The starting design is a 120-residue nanobody modelled against a DUF72 domain-containing protein. Its CDR1 and CDR2 loops sit against a target helix, while CDR3 reaches across neighbouring loops.

Target sequence: RYAARLGSVEINTSFYRPHLPTTYARWACSVPTYFRFAVKLPRTITHELRLEGCEDALDAFLGQCQHLGDRLGCLLVQLPPSLAHDASRDRCFFEYLRQRHAGHVAVEPRHASWQAAQSMLMDLCI

Starting binder: DVQLVESGGGLVQPGGSLRLSCAASGDTSSIIRMGWYRQAPGKQRELVATILRSGSPRYADSVKGRFTISRDNAKNTVYLQMNSLRPEDTAVYYCNAAAPRDYGPGEQYWGQGTLVTVSS

Numbering runs sequentially along each chain, not by an antibody scheme. The helix presents target Glu95, Arg98, Gln99 and Arg100, and CDR3 pairs backbone to backbone with target Leu72 and Gly103. All structures and effects on binding are a prediction model's presumably reasonable guesses, not measurements. Each round makes swaps in the working design, the best one so far.

Do Pro100Arg and Gly104Leu disrupt association with the target? In CDR3, the proline grazes target Ala102 and His104, and the glycine makes the backbone hydrogen bond to target Leu72. Yes, predicted association is severely disrupted. The arginine bonds to the backbone of target Cys125 but sits near positively charged target Arg98. The leucine rests on target Asp70, and CDR3 loses its backbone bonds to target Leu72, Gly103 and His104. Repulsion and a distorted loop may both contribute.

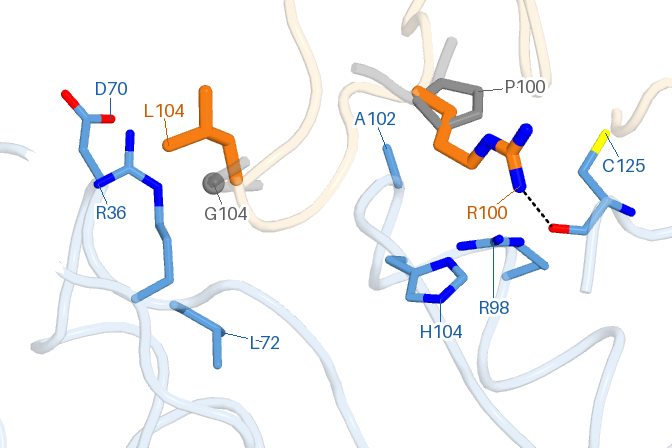
Gly104Leu and Pro100Arg near target Asp70, Leu72, Arg98 and Cys125, with old side chains gray, new ones orange and target residues blue. Here and below, any dashes link polar atoms that lie close in one sampled model; the text goes by what most predictions agree on, which may be fewer bonds.

How do Leu52Arg and Pro105Leu affect binding strength? The CDR2 leucine lies against target Glu95, Arg98 and Gln99, and the CDR3 proline pairs with the backbone of target Gly103. Predicted strength falls sharply. No reliable pose emerges, so explanations are tentative, but a positive charge beside target Arg98 could be unwelcome.

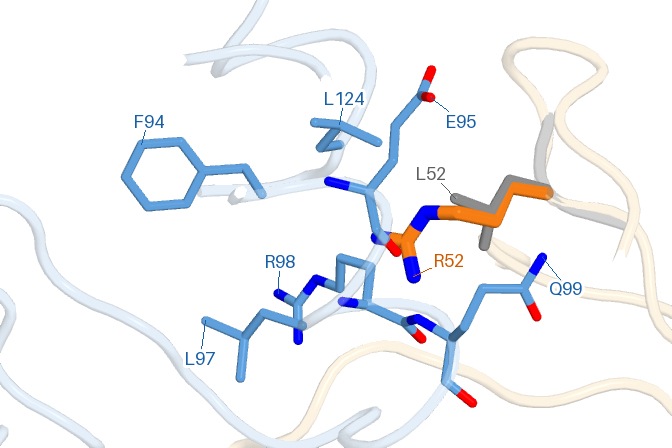
Leu52Arg laid onto the earlier pose, near target Glu95, Arg98 and Gln99.

Is the variant with Ser54Trp and Arg58Asp a poorer binder than the working design? In CDR2, the serine hydrogen-bonds to target Glu95, and the arginine leans on target Gln99 and like-charged Arg100. Yes, it is predicted to be poorer. The aspartate forms a salt bridge with target Arg100, while the tryptophan trades the Glu95 bond for contact with target Asp123. Binder Arg101 also loses its bond to target His104. These losses apparently outweigh the charge pairing.

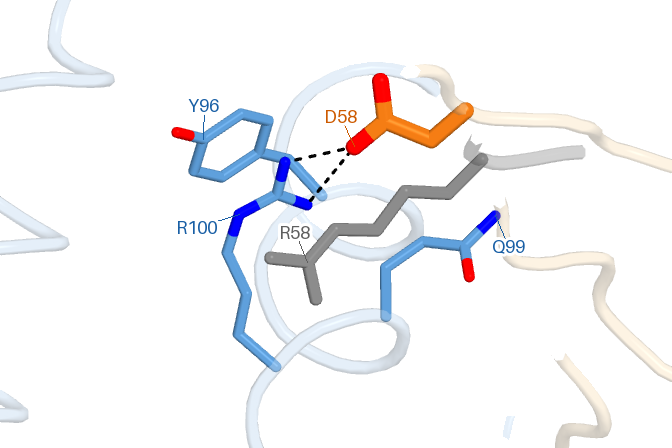
Arg58Asp with target Tyr96, Gln99 and Arg100.

Do Pro105Arg and Gly106Ala disrupt association? The proline bonds through its backbone to target Gly103, and the adjacent glycine brushes target Ala102 and Gly103. Yes, modelled association weakens. The alanine settles on target Ala102 and binder Gly104 gains a backbone bond to target His104, but the arginine presses against target Arg36, where repulsion is a plausible cost.

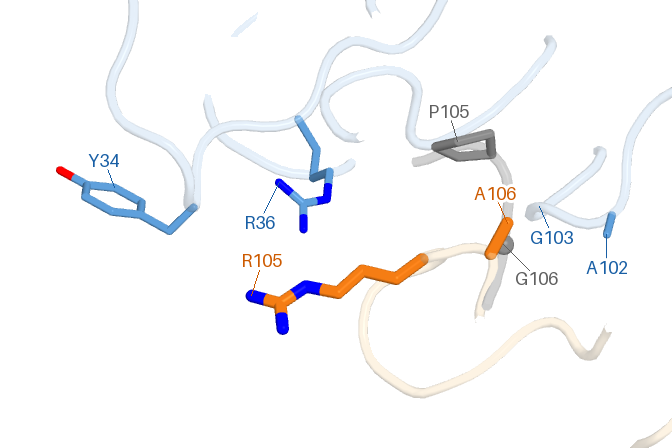
Pro105Arg and Gly106Ala near target Arg36, Ala102 and Gly103, with the old binder laid onto the new pose.

What do Leu52Phe and Ser54Gly do to binding strength? The leucine covers target Glu95, Arg98 and Gln99, and the serine bonds to that same glutamate. Computed strength decreases. The phenylalanine additionally reaches target Leu124, but glycine has no hydroxyl to offer Glu95. Binder Ser56 and Arg58 gain polar contacts with target Arg91 and Glu95, respectively, while losing hold of target Gln99, suggesting that CDR2 settles less favorably.

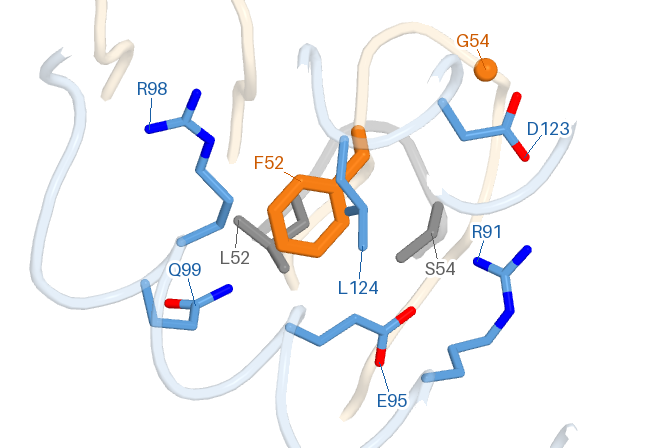
Leu52Phe and Ser54Gly with target Arg91, Glu95, Gln99 and Leu124.

Do Thr50Leu and Tyr103Asp make a poorer binder? The CDR2 threonine hydrogen-bonds to target Gln99, and the CDR3 tyrosine lies against target Arg36. Yes, the prediction is poorer. Leucine touches Gln99 but cannot replace the bond, and the short aspartate hardly reaches Arg36 despite its opposite charge. New bonds from binder Ser56 and Pro57 to target Gln99 seem insufficient compensation.

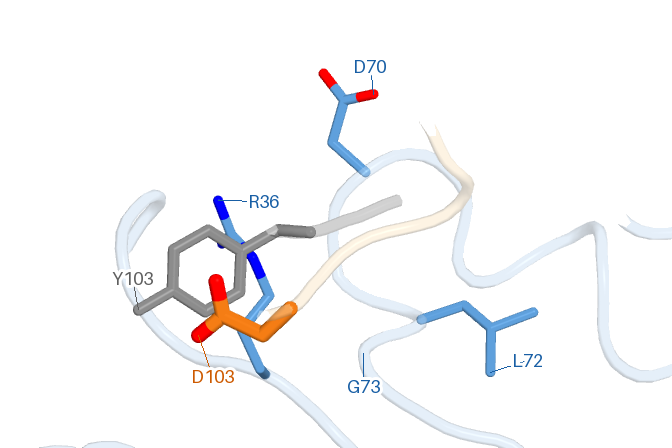
Tyr103Asp with target Arg36, Asp70, Leu72 and Gly73.

Is association disrupted by Arg58Phe and Tyr103Val? The arginine contacts target Gln99 and Arg100, and the tyrosine contacts target Arg36. Yes, predicted association suffers greatly. The variant cannot be placed with confidence, so contacts cannot explain the result, though both swaps replace side chains that help seat their loops.

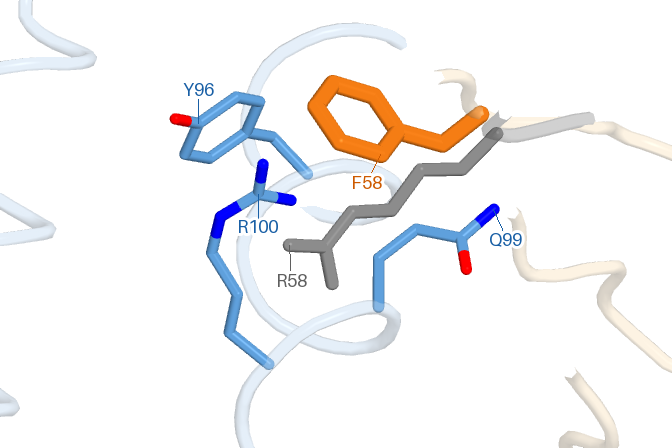
Arg58Phe with target Tyr96, Gln99 and Arg100.

How does binding strength respond to Ser56Leu and Arg58Gln? The CDR2 serine hydrogen-bonds to target Glu95 and, through its backbone, Gln99, while the arginine rests on target Gln99 and Arg100. Expected strength decreases. The glutamine replaces a like-charge encounter with a hydrogen bond to target Arg100. The leucine keeps the backbone bond but only rests against Glu95, and leaving that carboxylate short of a partner may be the cost.

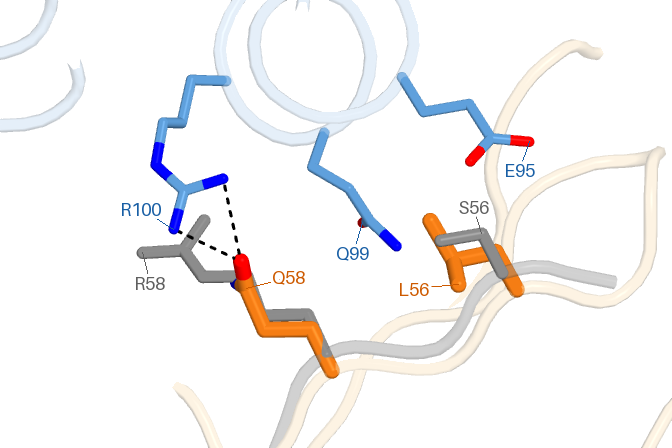
Ser56Leu and Arg58Gln with target Glu95, Gln99 and Arg100.

Is a variant carrying Leu52Arg and Ser54Asp a poorer binder? The leucine sits on the target helix, and the serine bonds to target Glu95. Yes, it is predicted to be far poorer. There is no dependable pose, but the earlier geometry suggests two charge conflicts: arginine near target Arg98 and aspartate near target Glu95.

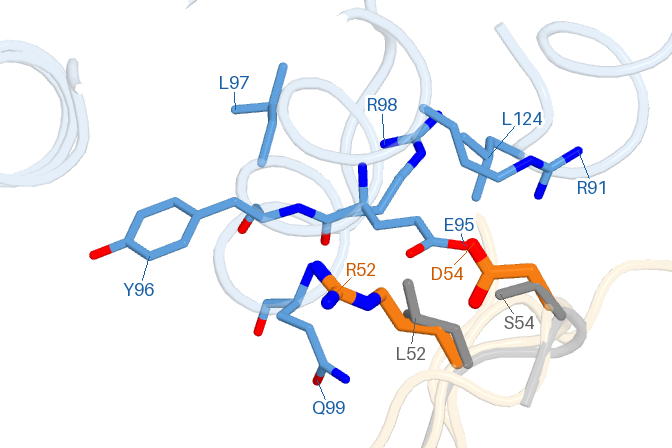
Leu52Arg and Ser54Asp laid onto the earlier pose, near target Glu95, Arg98 and Gln99.

Do Ser30Gly and Ser54Thr disrupt association? Binder Ser30, in CDR1, has no lasting target contact, while Ser54 bonds to target Glu95. No, predicted association is promoted, and both swaps enter the working design. Threonine keeps the bond and adds contact with target Leu124, plausibly through its extra methyl group, although binder Arg101 loses its bond to target His104. The glycine makes no lasting contact either, but could help by changing loop shape.

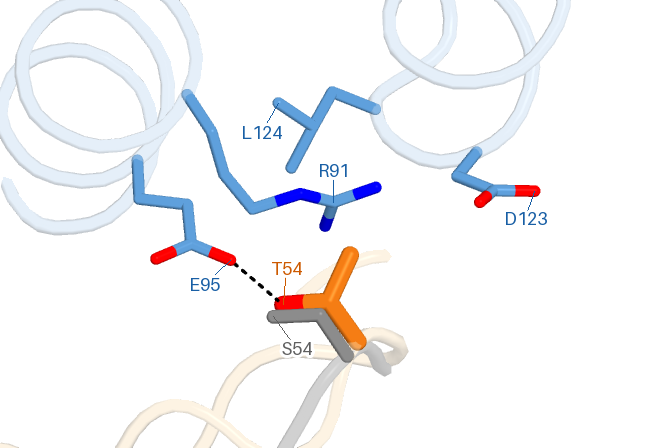
Ser54Thr with target Arg91, Glu95, Asp123 and Leu124.

What is the impact of Ala99Ile and Gly106Ile on binding strength? Both small CDR3 residues skim target Ala102, and the glycine also skims target Gly103. Modelled strength drops steeply. No trustworthy pose shows why, but two bulky, branched side chains may crowd the loop or restrict its backbone.

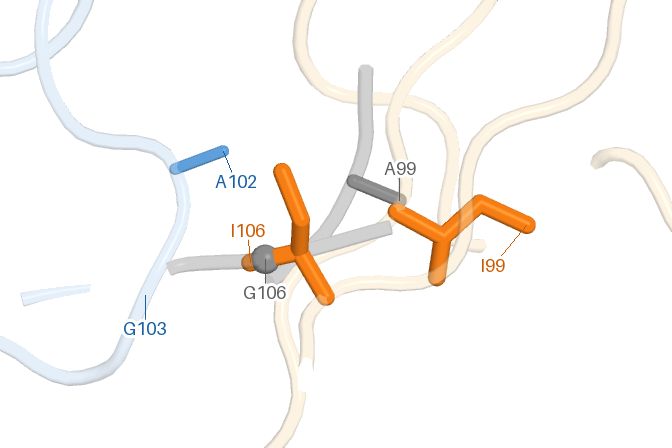
Gly106Ile and Ala99Ile with target Ala102 and Gly103.

Do Leu52Met and Ser56Asn give a poorer binder? The leucine touches target Glu95, Arg98 and Gln99, and the serine bonds to target Glu95 and Gln99. Yes, a far poorer one is predicted. Methionine loses contact with Glu95, and asparagine gains a side-chain bond to Gln99 but makes none to Glu95. Binder Arg53 also loses a bond to the backbone of target Met122. A looser grip on the glutamate may contribute, though these changes hardly explain so large a drop.

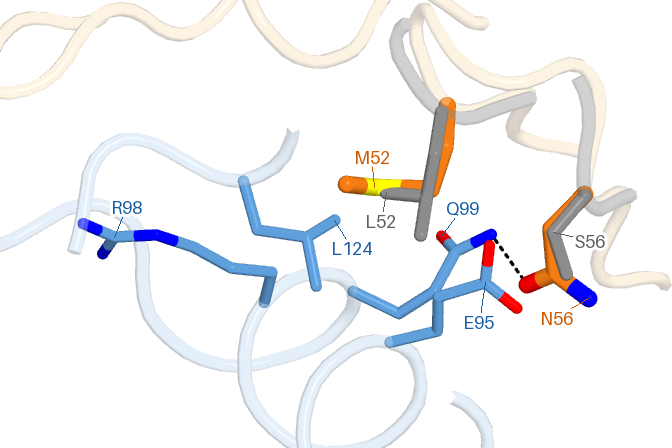
Leu52Met and Ser56Asn with target Glu95, Arg98 and Gln99.

Is association disrupted by Ile32Leu and Ser56Asn? The CDR1 isoleucine nestles against target Arg98, Ala102 and Cys125, and the serine bonds to target Glu95 and Gln99. No, computed association is promoted, and both swaps are kept. Leucine retains those contacts and adds target Leu124. Asparagine now bonds to both Glu95 and Gln99, and binder Arg58 gains a bond to the backbone of target Gln99. Better fit and a fuller polar network may share the credit. Since the previous round also includes Ser56Asn, Leu52Met looks the likelier culprit there.

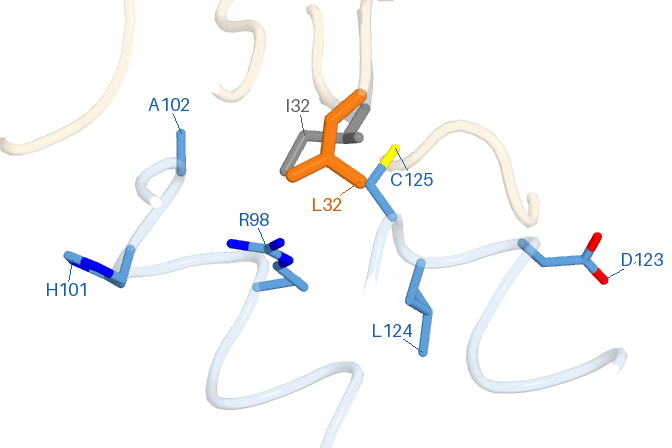
Ile32Leu with target Arg98, Ala102, Leu124 and Cys125.

How do Leu32Arg and Pro57Ile change binding strength? The leucine lies among target Arg98, Ala102, Leu124 and Cys125, and the CDR2 proline just reaches target Gln99. Predicted strength decreases greatly. The pose is uncertain, but arginine probably suits neither this largely nonpolar patch nor its positive charge, and losing proline may loosen CDR2.

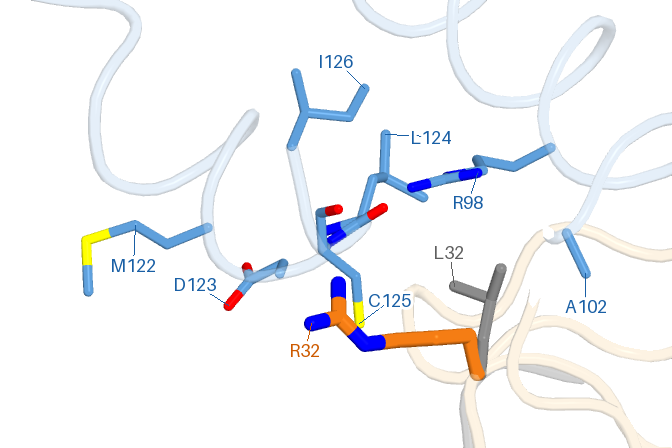
Leu32Arg laid onto the earlier pose, near target Arg98, Ala102, Leu124 and Cys125.

Is the variant with Ala99Val and Glu107Ile a poorer binder? In CDR3, the alanine grazes target Ala102, and the glutamate has no consistent target contact. No, it is predicted to be better, and it becomes the working design. Valine still only grazes Ala102 and isoleucine finds no steady partner, but binder Tyr103 gains contact with target Asp70. The swapped residues' own contacts do not explain the gain, which may come from loop shape.

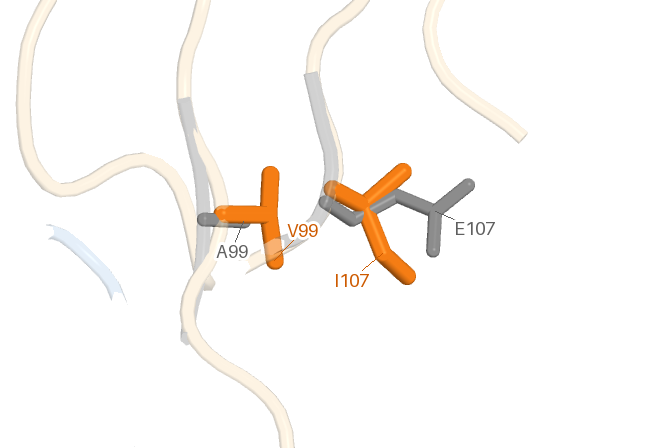
Ala99Val and Glu107Ile, with no target residue close enough to draw.

Do Asn56Ser and Arg101Glu disrupt association? The asparagine bonds to target Glu95 and Gln99, while the CDR3 arginine has a salt bridge to target Asp70 and, in this design, a backbone bond to target His104. No, predicted association is essentially unaffected, and the working design stays as it is. Serine gives up the side-chain bond to Gln99, and glutamate loses both of the arginine's links. New backbone bonds from binder Gly104 to target Gly73 and His104 may compensate.

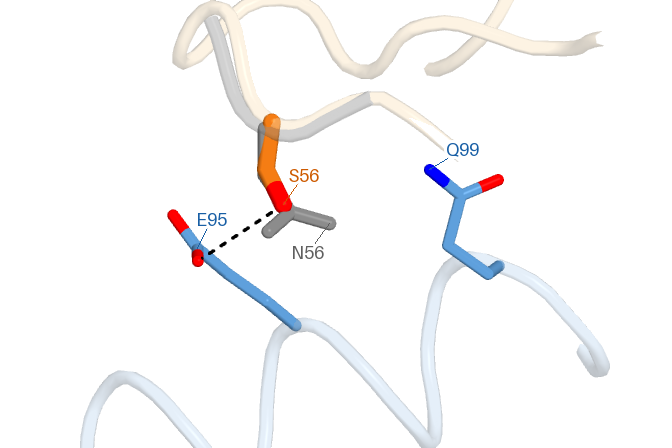
Asn56Ser with target Glu95 and Gln99.

The best design overall carries Ser30Gly, Ile32Leu, Ser54Thr, Ser56Asn, Ala99Val and Glu107Ile. It is predicted to bind far better than the start, with a confidently modelled interface.

Final binder: DVQLVESGGGLVQPGGSLRLSCAASGDTSGILRMGWYRQAPGKQRELVATILRTGNPRYADSVKGRFTISRDNAKNTVYLQMNSLRPEDTAVYYCNAAVPRDYGPGIQYWGQGTLVTVSS

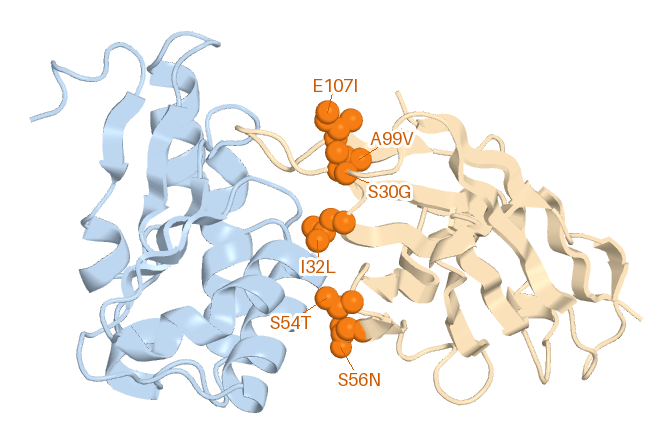
The whole final complex, with the target pale blue, the binder pale orange and side chains that differ from the start as orange spheres.

The predictions favor a binder that surrounds target Glu95 and Gln99 with hydrogen bonds, supplied by compact polar residues at binder Thr50, Thr54 and Asn56 and supported by Arg33 and Arg58. They favor leucine at binder position 52, against the helix, and at 32, against target Ala102, Leu124 and Cys125. In CDR3 they prefer Tyr103 against target Arg36 and Asp70, with binder Gly104 and Pro105 preserving the backbone pairing and Gly106 left small. Binder Val99 and Ile107 are favored together, perhaps indirectly, while the salt bridge from Arg101 appears replaceable.

Because every swap has a partner, these preferences are inferences. The predictions disfavor new positive charges near target Arg36 or Arg98, bulky replacements for binder Gly104 or Gly106, and side chains that surrender hydrogen bonds to target Glu95, even when an attractive contact appears elsewhere.